The surface we are looking at is mostly loop, with some strand and short pieces of helix, and much of it comes from the end of the chain, where hydrophobic and acidic side chains lie close together. It belongs to our target, a bacterial cupin type-1 domain-containing protein. All structures and binding outcomes here were predicted by computer, and none came from an experiment.

Here is the target: MKNIVCENEVEVQHLPGRDLQWLFTPEQNVSEAFSMNVVVIKPGCTVTPAHSHPEKEEVIYIVDGSGKTYINGYIYDVCKGTAVLFPKKSIHMLRNTGEVDMKVVCFFTPQATLADYEFHEQVVFPE

And here is the starting design, a 65-residue minibinder: GSNWRRIERNLRKIRRMSKENRESVVGMYKYAIRKAQKAFKKGIIRKFDATEADYERFAEEIRKM

This is the structural model for those sequences.
Amino acid sequence: MKNIVCENEVEVQHLPGRDLQWLFTPEQNVSEAFSMNVVVIKPGCTVTPAHSHPEKEEVIYIVDGSGKTYINGYIYDVCKGTAVLFPKKSIHMLRNTGEVDMKVVCFFTPQATLADYEFHEQVVFPE
Amino acid sequence: GSNWRRIERNLRKIRRMSKENRESVVGMYKYAIRKAQKAFKKGIIRKFDATEADYERFAEEIRKM
């Protein structure tokens, strides 16, 4: 069991427009209550497709950078120090509208699972 | 419980996604499947939303994409 995780020692997933690192996941058998990752979104990029978590709440905290988040039809500006709650079933996206990387810490409760995604590809940020 | 039906529904949706969206979701799922398979080999099965056999089927379908 590992109670302390340094992100620079965690495998980076290179996805379109973003990098993702899972810090706490079920296979580590450390936490039963939540999952946690770090996302770095490149300038001008959006986390796509839009999705929702039918069984989970997600909280994100913007560590650095700025942009916009979409929550169930409403768009909000976000920046360093902003916390965002995505309630269960909310359709959401996050876009980096700045000139530097947007670093985000993400928490899921209960723990993230593969089945607890619904994809809403038709939902996009306005141009 | 079995969330396999939702996973199968998502697989059908992924096949029809744009290239960028499909790459995003497939990449995320490939990583998650690899970690789940490792956990199953260690006997860590709590909090997984499907059986080991279901994950093997899922892995095979993702591999085809």

At the outset, the binder's first helix ran along the target from Ala115 to Phe119, and the following loop reached target Glu121. Its second helix lay across target Pro49, Leu114 and Phe119 and extended to Glu11. At each step, a script made one or more changes to the running best.

## Step 1: S18P

In silico, the S18P variant's affinity declined relative to the starting design. Binder Ser18, in the loop after the first helix, had hydrogen-bonded to target Glu121 through both backbone and side chain. Proline has neither an amide hydrogen nor a hydroxyl, and it only grazed that glutamate. Binder Met17 and Asn21 lost some packing too, so in this pose the serine probably helped anchor the loop.

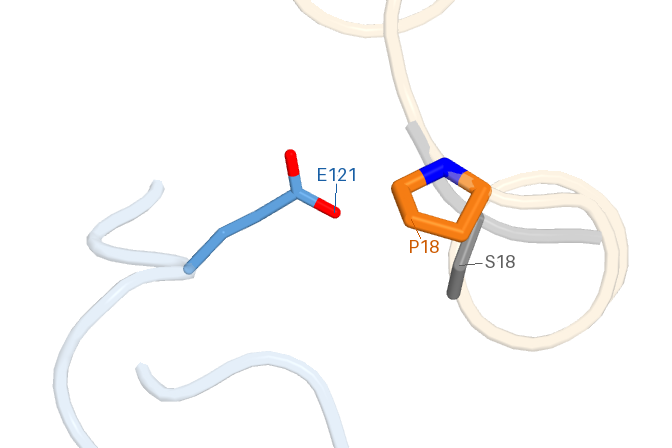
S18P beside target Glu121, with the old side chain in gray, the new one in orange and the target in blue. These views use one predicted model apiece and draw its polar contacts as dashes; the discussion ignores those that don't recur across predictions.

## Step 2: N21S

The modelled interface after N21S was plausibly as stable as before, so the starting design stayed. Early in the binder's second helix, Asn21 had hydrogen-bonded to target Thr48 and Glu121, whereas the shorter serine only rested against target Pro49. New contacts elsewhere, including binder Ile7 against target Leu114, may have offset the loss.

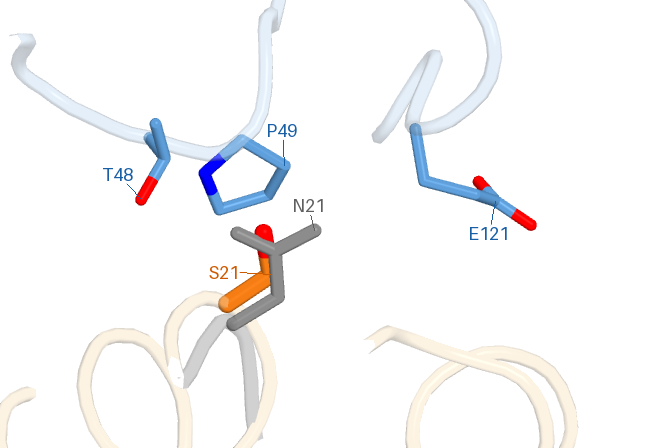
N21S with target Thr48, Pro49 and Glu121.

## Step 3: Y29Q/Y31E

Next came Y29Q/Y31E, predicted to be a looser binder than the running best. On the second helix, binder Tyr29 had lain against target Leu114 and Phe119 and hydrogen-bonded to the Leu114 backbone; glutamine hardly reached the surface. Binder Tyr31 had covered target Glu11, Gln13 and Trp22, of which glutamate kept only Gln13. Losing broad aromatic surfaces probably hurt, as might placing an acid near Glu11, but we cannot separate the two changes.

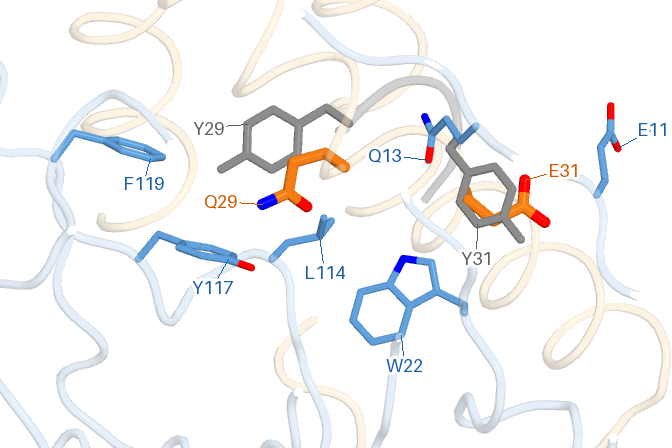
Y29Q/Y31E with target Glu11, Gln13, Trp22, Leu114, Tyr117 and Phe119.

## Step 4: N21S/Y31H/A53E

With N21S/Y31H/A53E, computed affinity fell below that of the running best. This time binder Ser21 kept the hydrogen bond to target Thr48, though it let go of Glu121. Binder His31 touched target Gln13 but not Glu11 or Trp22, and position 53, in the fourth helix, had no lasting contact either way. Since N21S alone had been neutral, the smaller ring at 31 is a reasonable suspect, although it was not tested alone.

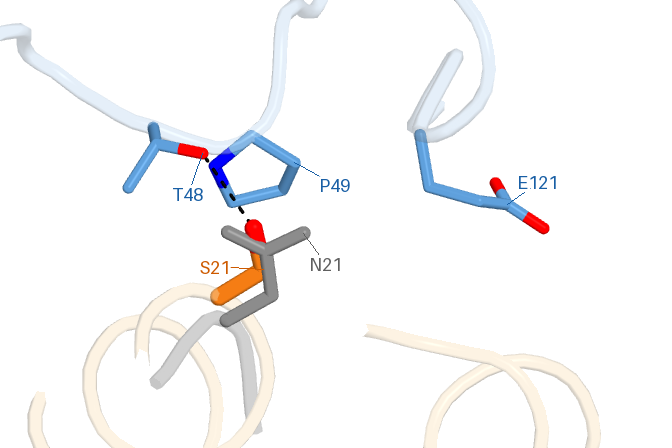
N21S with target Thr48, Pro49 and Glu121.

## Step 5: K13N/D49F

After K13N/D49F, the predicted interface was plausibly less stable. Lys13, in the binder's first helix, had hydrogen-bonded to the backbone of target Phe119, and binder loop residue Asp49 to the backbone of target Leu114 and Ala115. Neither replacement held a steady contact, and the binder shifted. Asparagine may have been too short, and phenylalanine's side chain cannot make such bonds, so either could have contributed.

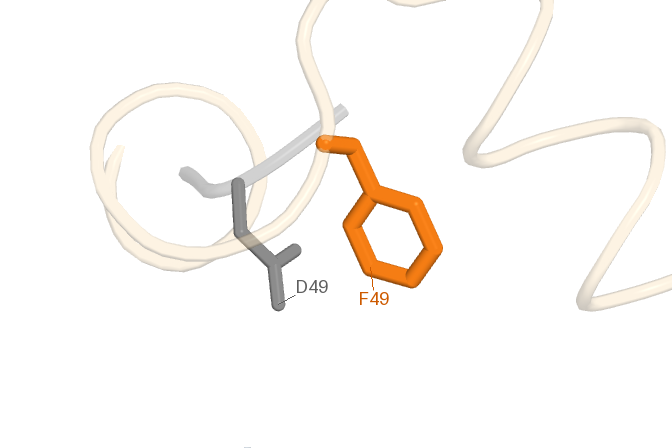
D49F, with the old binder laid onto the new pose and no target residue close enough to draw.

## Step 6: I7L/R16H

The pair I7L/R16H gave a binder predicted to be about as tight as the running best, and was not kept. Both changes lay in the first helix. Binder Leu7 preserved isoleucine's contact with target Ala115 and added Leu114, while position 16 only brushed target Glu121 as either residue. A conservative hydrophobic swap and a peripheral change apparently made little net difference.

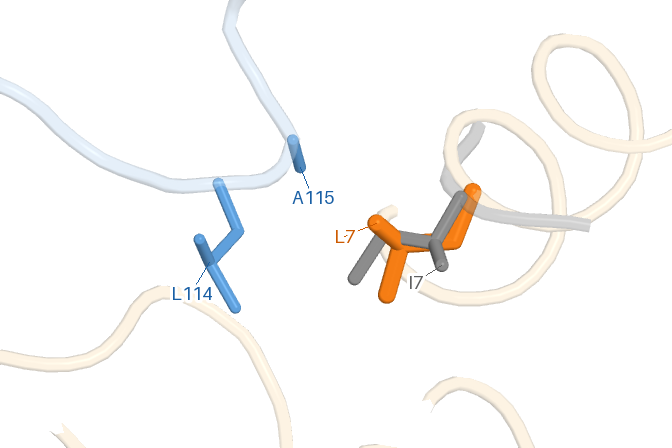
I7L with target Leu114 and Ala115.

## Step 7: S18P/K47R

In silico, affinity declined with S18P/K47R. Proline again removed the binder loop's hydrogen bonds from position 18 to target Glu121. In the third helix, binder Lys47 had leaned on target Pro26 and Glu32, and arginine, despite sharing its charge, merely skimmed them. Because S18P had already been unfavorable alone, we cannot say what the arginine cost.

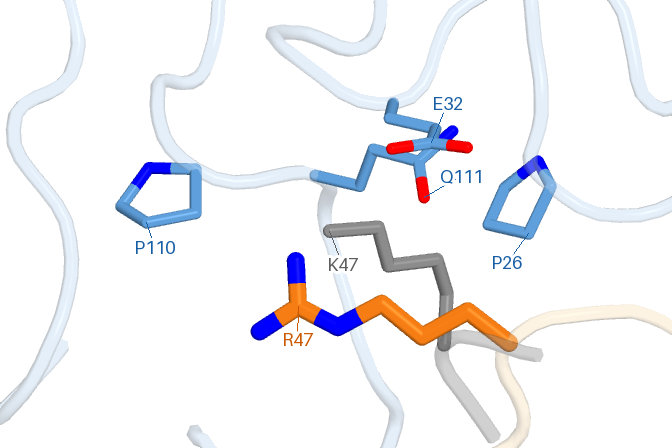
K47R with target Pro26, Glu32, Pro110 and Gln111.

## Step 8: K13P

The modelled interface after K13P was plausibly less stable than the running best's. The hydrogen bond from binder Lys13 to the target's Phe119 backbone disappeared, and farther away binder Asp49 released target Ala115. Proline also interrupts a helix's own hydrogen bonding, so the penalty may have reflected both lost contacts and a disturbed first helix.

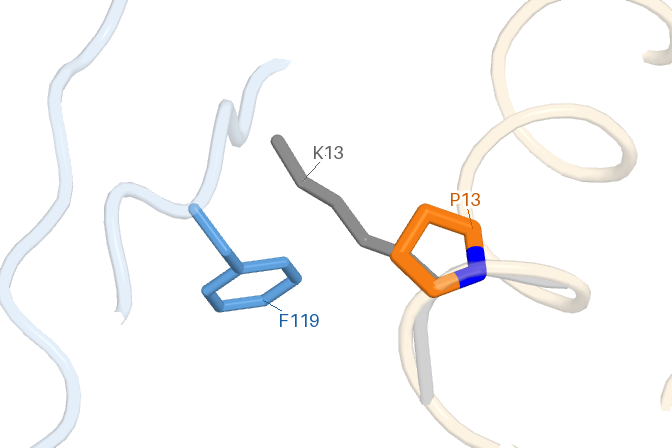
K13P with target Phe119.

## Step 9: Q37G

Then came Q37G, predicted to bind more tightly than the running best, which it replaced. Binder Gln37, in the loop between the second and third helices, had made no stable contact, and glycine scarcely met target Glu27. But the whole pose moved. Binder Met28 settled against target Leu15, Leu114 and Phe119, while binder Asn3 and Arg6 left target Ala115. Glycine allows backbone angles that other residues resist, so it may have let the loop turn differently and seat the methionine on this hydrophobic patch.

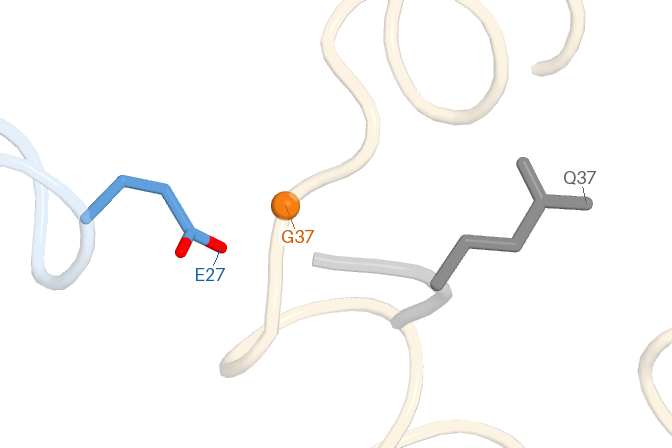
Q37G near target Glu27, with the old binder laid onto the new pose.

## Step 10: G37R

With G37R, computed affinity dropped far below that of the new running best. The arginine found no steady partner, and the pose shifted again. The binder's first helix picked up contacts, but its Met28 came off target Leu15 and Leu114. That fits the idea that position 37 acted through the shape of the loop.

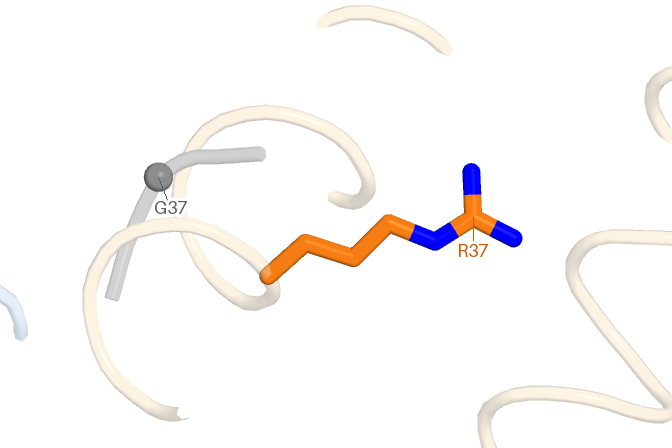
G37R, with the old binder laid onto the new pose and no target residue within drawing range.

## Step 11: N21H/M28F/G37T

After N21H/M28F/G37T, the predicted interface was plausibly much less stable. Binder His21 lacked asparagine's hydrogen bonds to target Thr48 and Glu121. Binder Phe28 kept methionine's partners and added target Tyr117, but neighboring Tyr29 lost target Leu114. Binder Thr37 touched target Glu27 while putting a branched residue in the loop. Crowding at 28, a stiffer loop or the missing bonds could each have mattered.

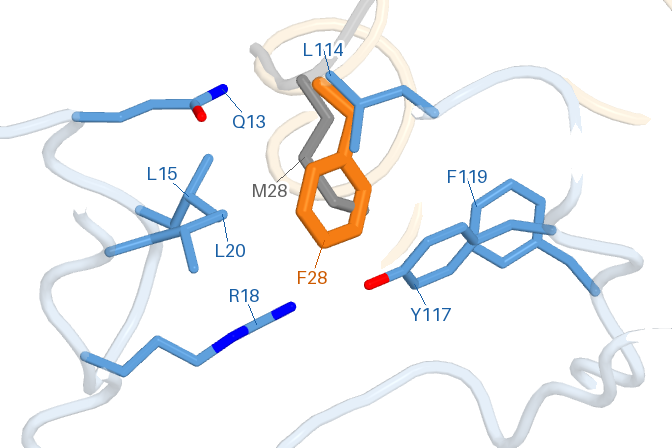
M28F among target residues including Leu15, Leu114, Tyr117 and Phe119.

## Step 12: G43L

The change G43L produced a binder expected to hold the target more loosely than the running best. In the third helix, binder Gly43 had hardly touched target Ala115, whereas leucine reached target Thr113 and Asp116. Meanwhile, target Leu114 traded binder Met28 and Tyr29 for Tyr31 and Ala32, and binder Lys38 lost its backbone hydrogen bond to target Glu27. The extra bulk perhaps bought local contact at the expense of the wider fit.

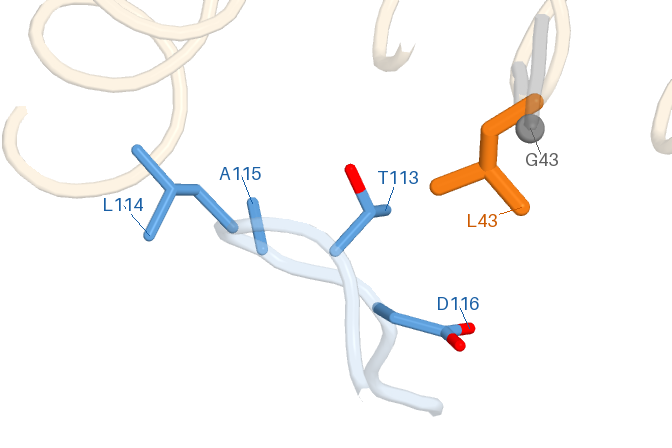
G43L with target Thr113, Leu114, Ala115 and Asp116.

## Step 13: N21S/I44L

In silico, the N21S/I44L variant's affinity improved over the running best, and both changes were carried forward. Binder Ser21 gave up the hydrogen bonds to target Thr48 and Glu121 but stayed against Pro49 and Glu121. Leu44, in the binder's third helix, met target Ala115 just as isoleucine had. Elsewhere, binder Met17 gained target Phe119 and binder Glu23 gained target Pro16. The fit may have become snugger, but the contacts do not reveal which change was responsible.

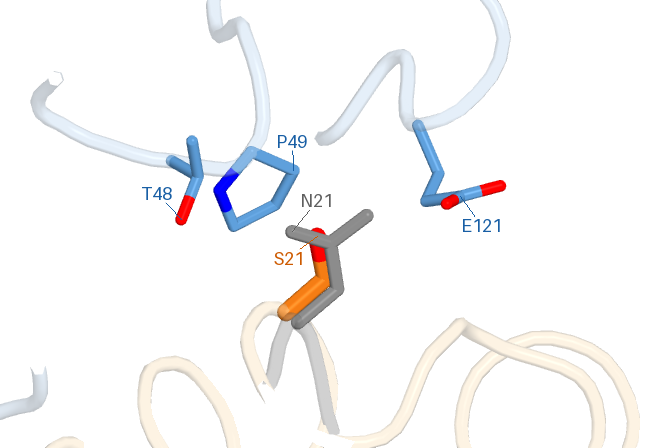
N21S with target Thr48, Pro49 and Glu121.

## Step 14: E8R/R46K

The modelled interface after E8R/R46K was plausibly as stable as before, and the running best stood. Binder positions 8 and 46, in the first and third helices, had no persistent contact with the target before or after. That is probably why a pair that included a charge reversal had so little effect.

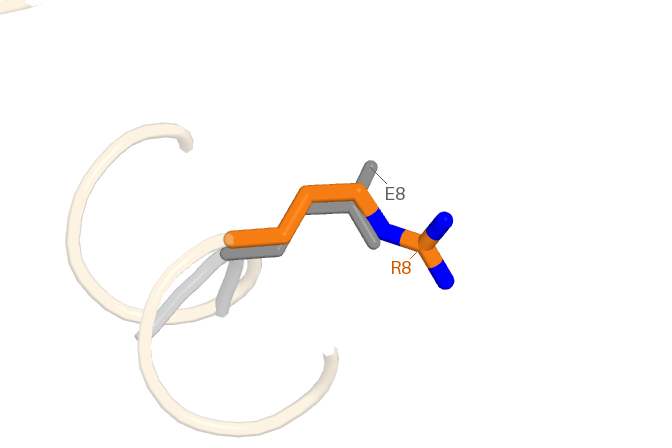
E8R, with no target residue near enough to draw.

## Step 15: E8R/S18P/A36G

With E8R/S18P/A36G, the binder was predicted to be tighter, and it became the running best. Neither binder position 8 nor loop position 36 engaged the target, before or after. By now binder Ser18 only grazed target Glu121, so proline had no steady hydrogen bonds there to break, and it nestled against the glutamate. Binder Lys13 gained a salt bridge to Glu121 and packing against target Phe119. The altered setting may explain why proline was now acceptable, though no single change can take the credit.

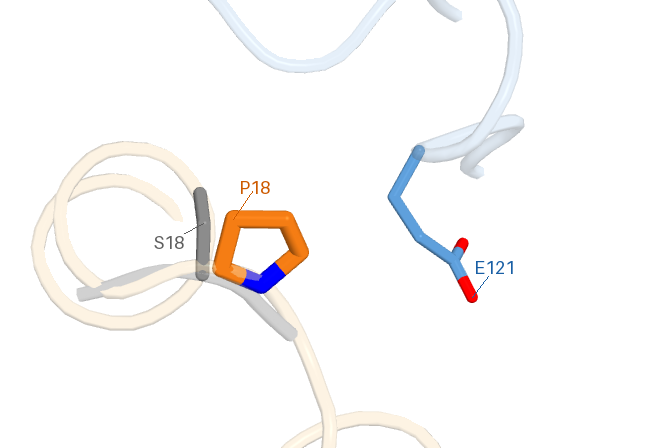
S18P with target Glu121.

## Step 16: M28I

Computed affinity declined sharply with M28I. Binder Ile28 still touched target Leu15, Leu114 and Phe119, so its own partners do not explain the drop. Around it, however, binder Tyr29 lost packing against target Leu114, Ser24 against target Pro16, and Lys13 against target Phe119. Flexible, unbranched methionine probably fitted this patch in a way that isoleucine, branched close to the backbone, could not.

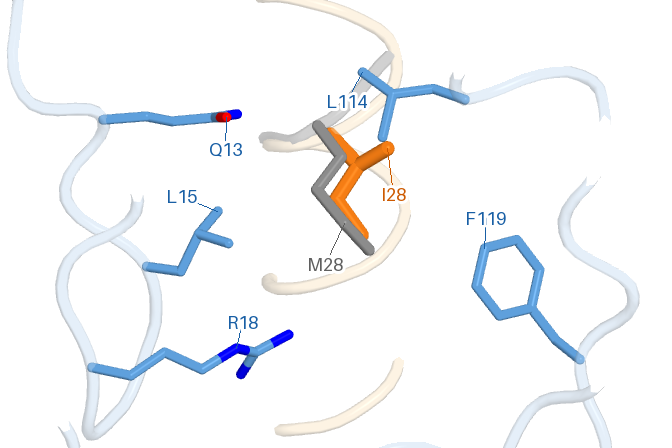
M28I with target Gln13, Leu15, Arg18, Leu114 and Phe119.

## What this target wants

The best design overall came from step 15. It carried E8R/S18P/N21S/A36G/Q37G/I44L and was predicted to bind far better than the start, with a confidently modelled interface.

Here is its sequence: GSNWRRIRRNLRKIRRMPKESRESVVGMYKYAIRKGGKAFKKGLIRKFDATEADYERFAEEIRKM

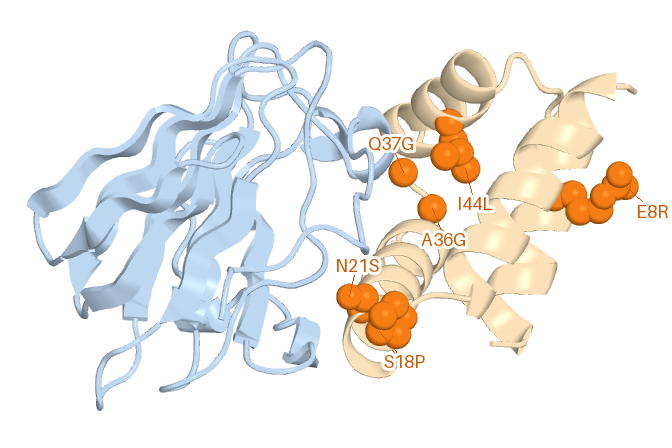
The whole final complex, with the target in pale blue, the binder in pale orange and side chains that differ from the start as orange spheres.

The predictions favor a hydrophobic center on the binder's second helix, with Val25, a flexible Met28 and an aromatic Tyr29 together covering target Leu15, Pro49, Leu114 and Phe119. They also favor glycine at binder position 37. In the resulting pose, the backbone of binder residues 38 to 40 hydrogen-bonded to target Glu27, while hydrophobic Phe40 and Leu44 covered the target around Ala115.

Around that center, the models favor long, positive side chains: binder Lys13 for target Glu121 and the Phe119 backbone, Arg34 and Lys35 for target Glu11, and Lys47 for target Glu118. Binder Tyr31 supplied a ring against target Glu11 and Gln13, and Ser24 a small hydrogen-bonding group for target Arg18 and Thr48.

The predictions argue against isoleucine at binder position 28, replacing Gly37, bulk at 43, proline at 13 and losing the two interface tyrosines together. Proline at 18 depended on its setting: it was unfavorable while serine hydrogen-bonded to target Glu121, and acceptable once those bonds had gone.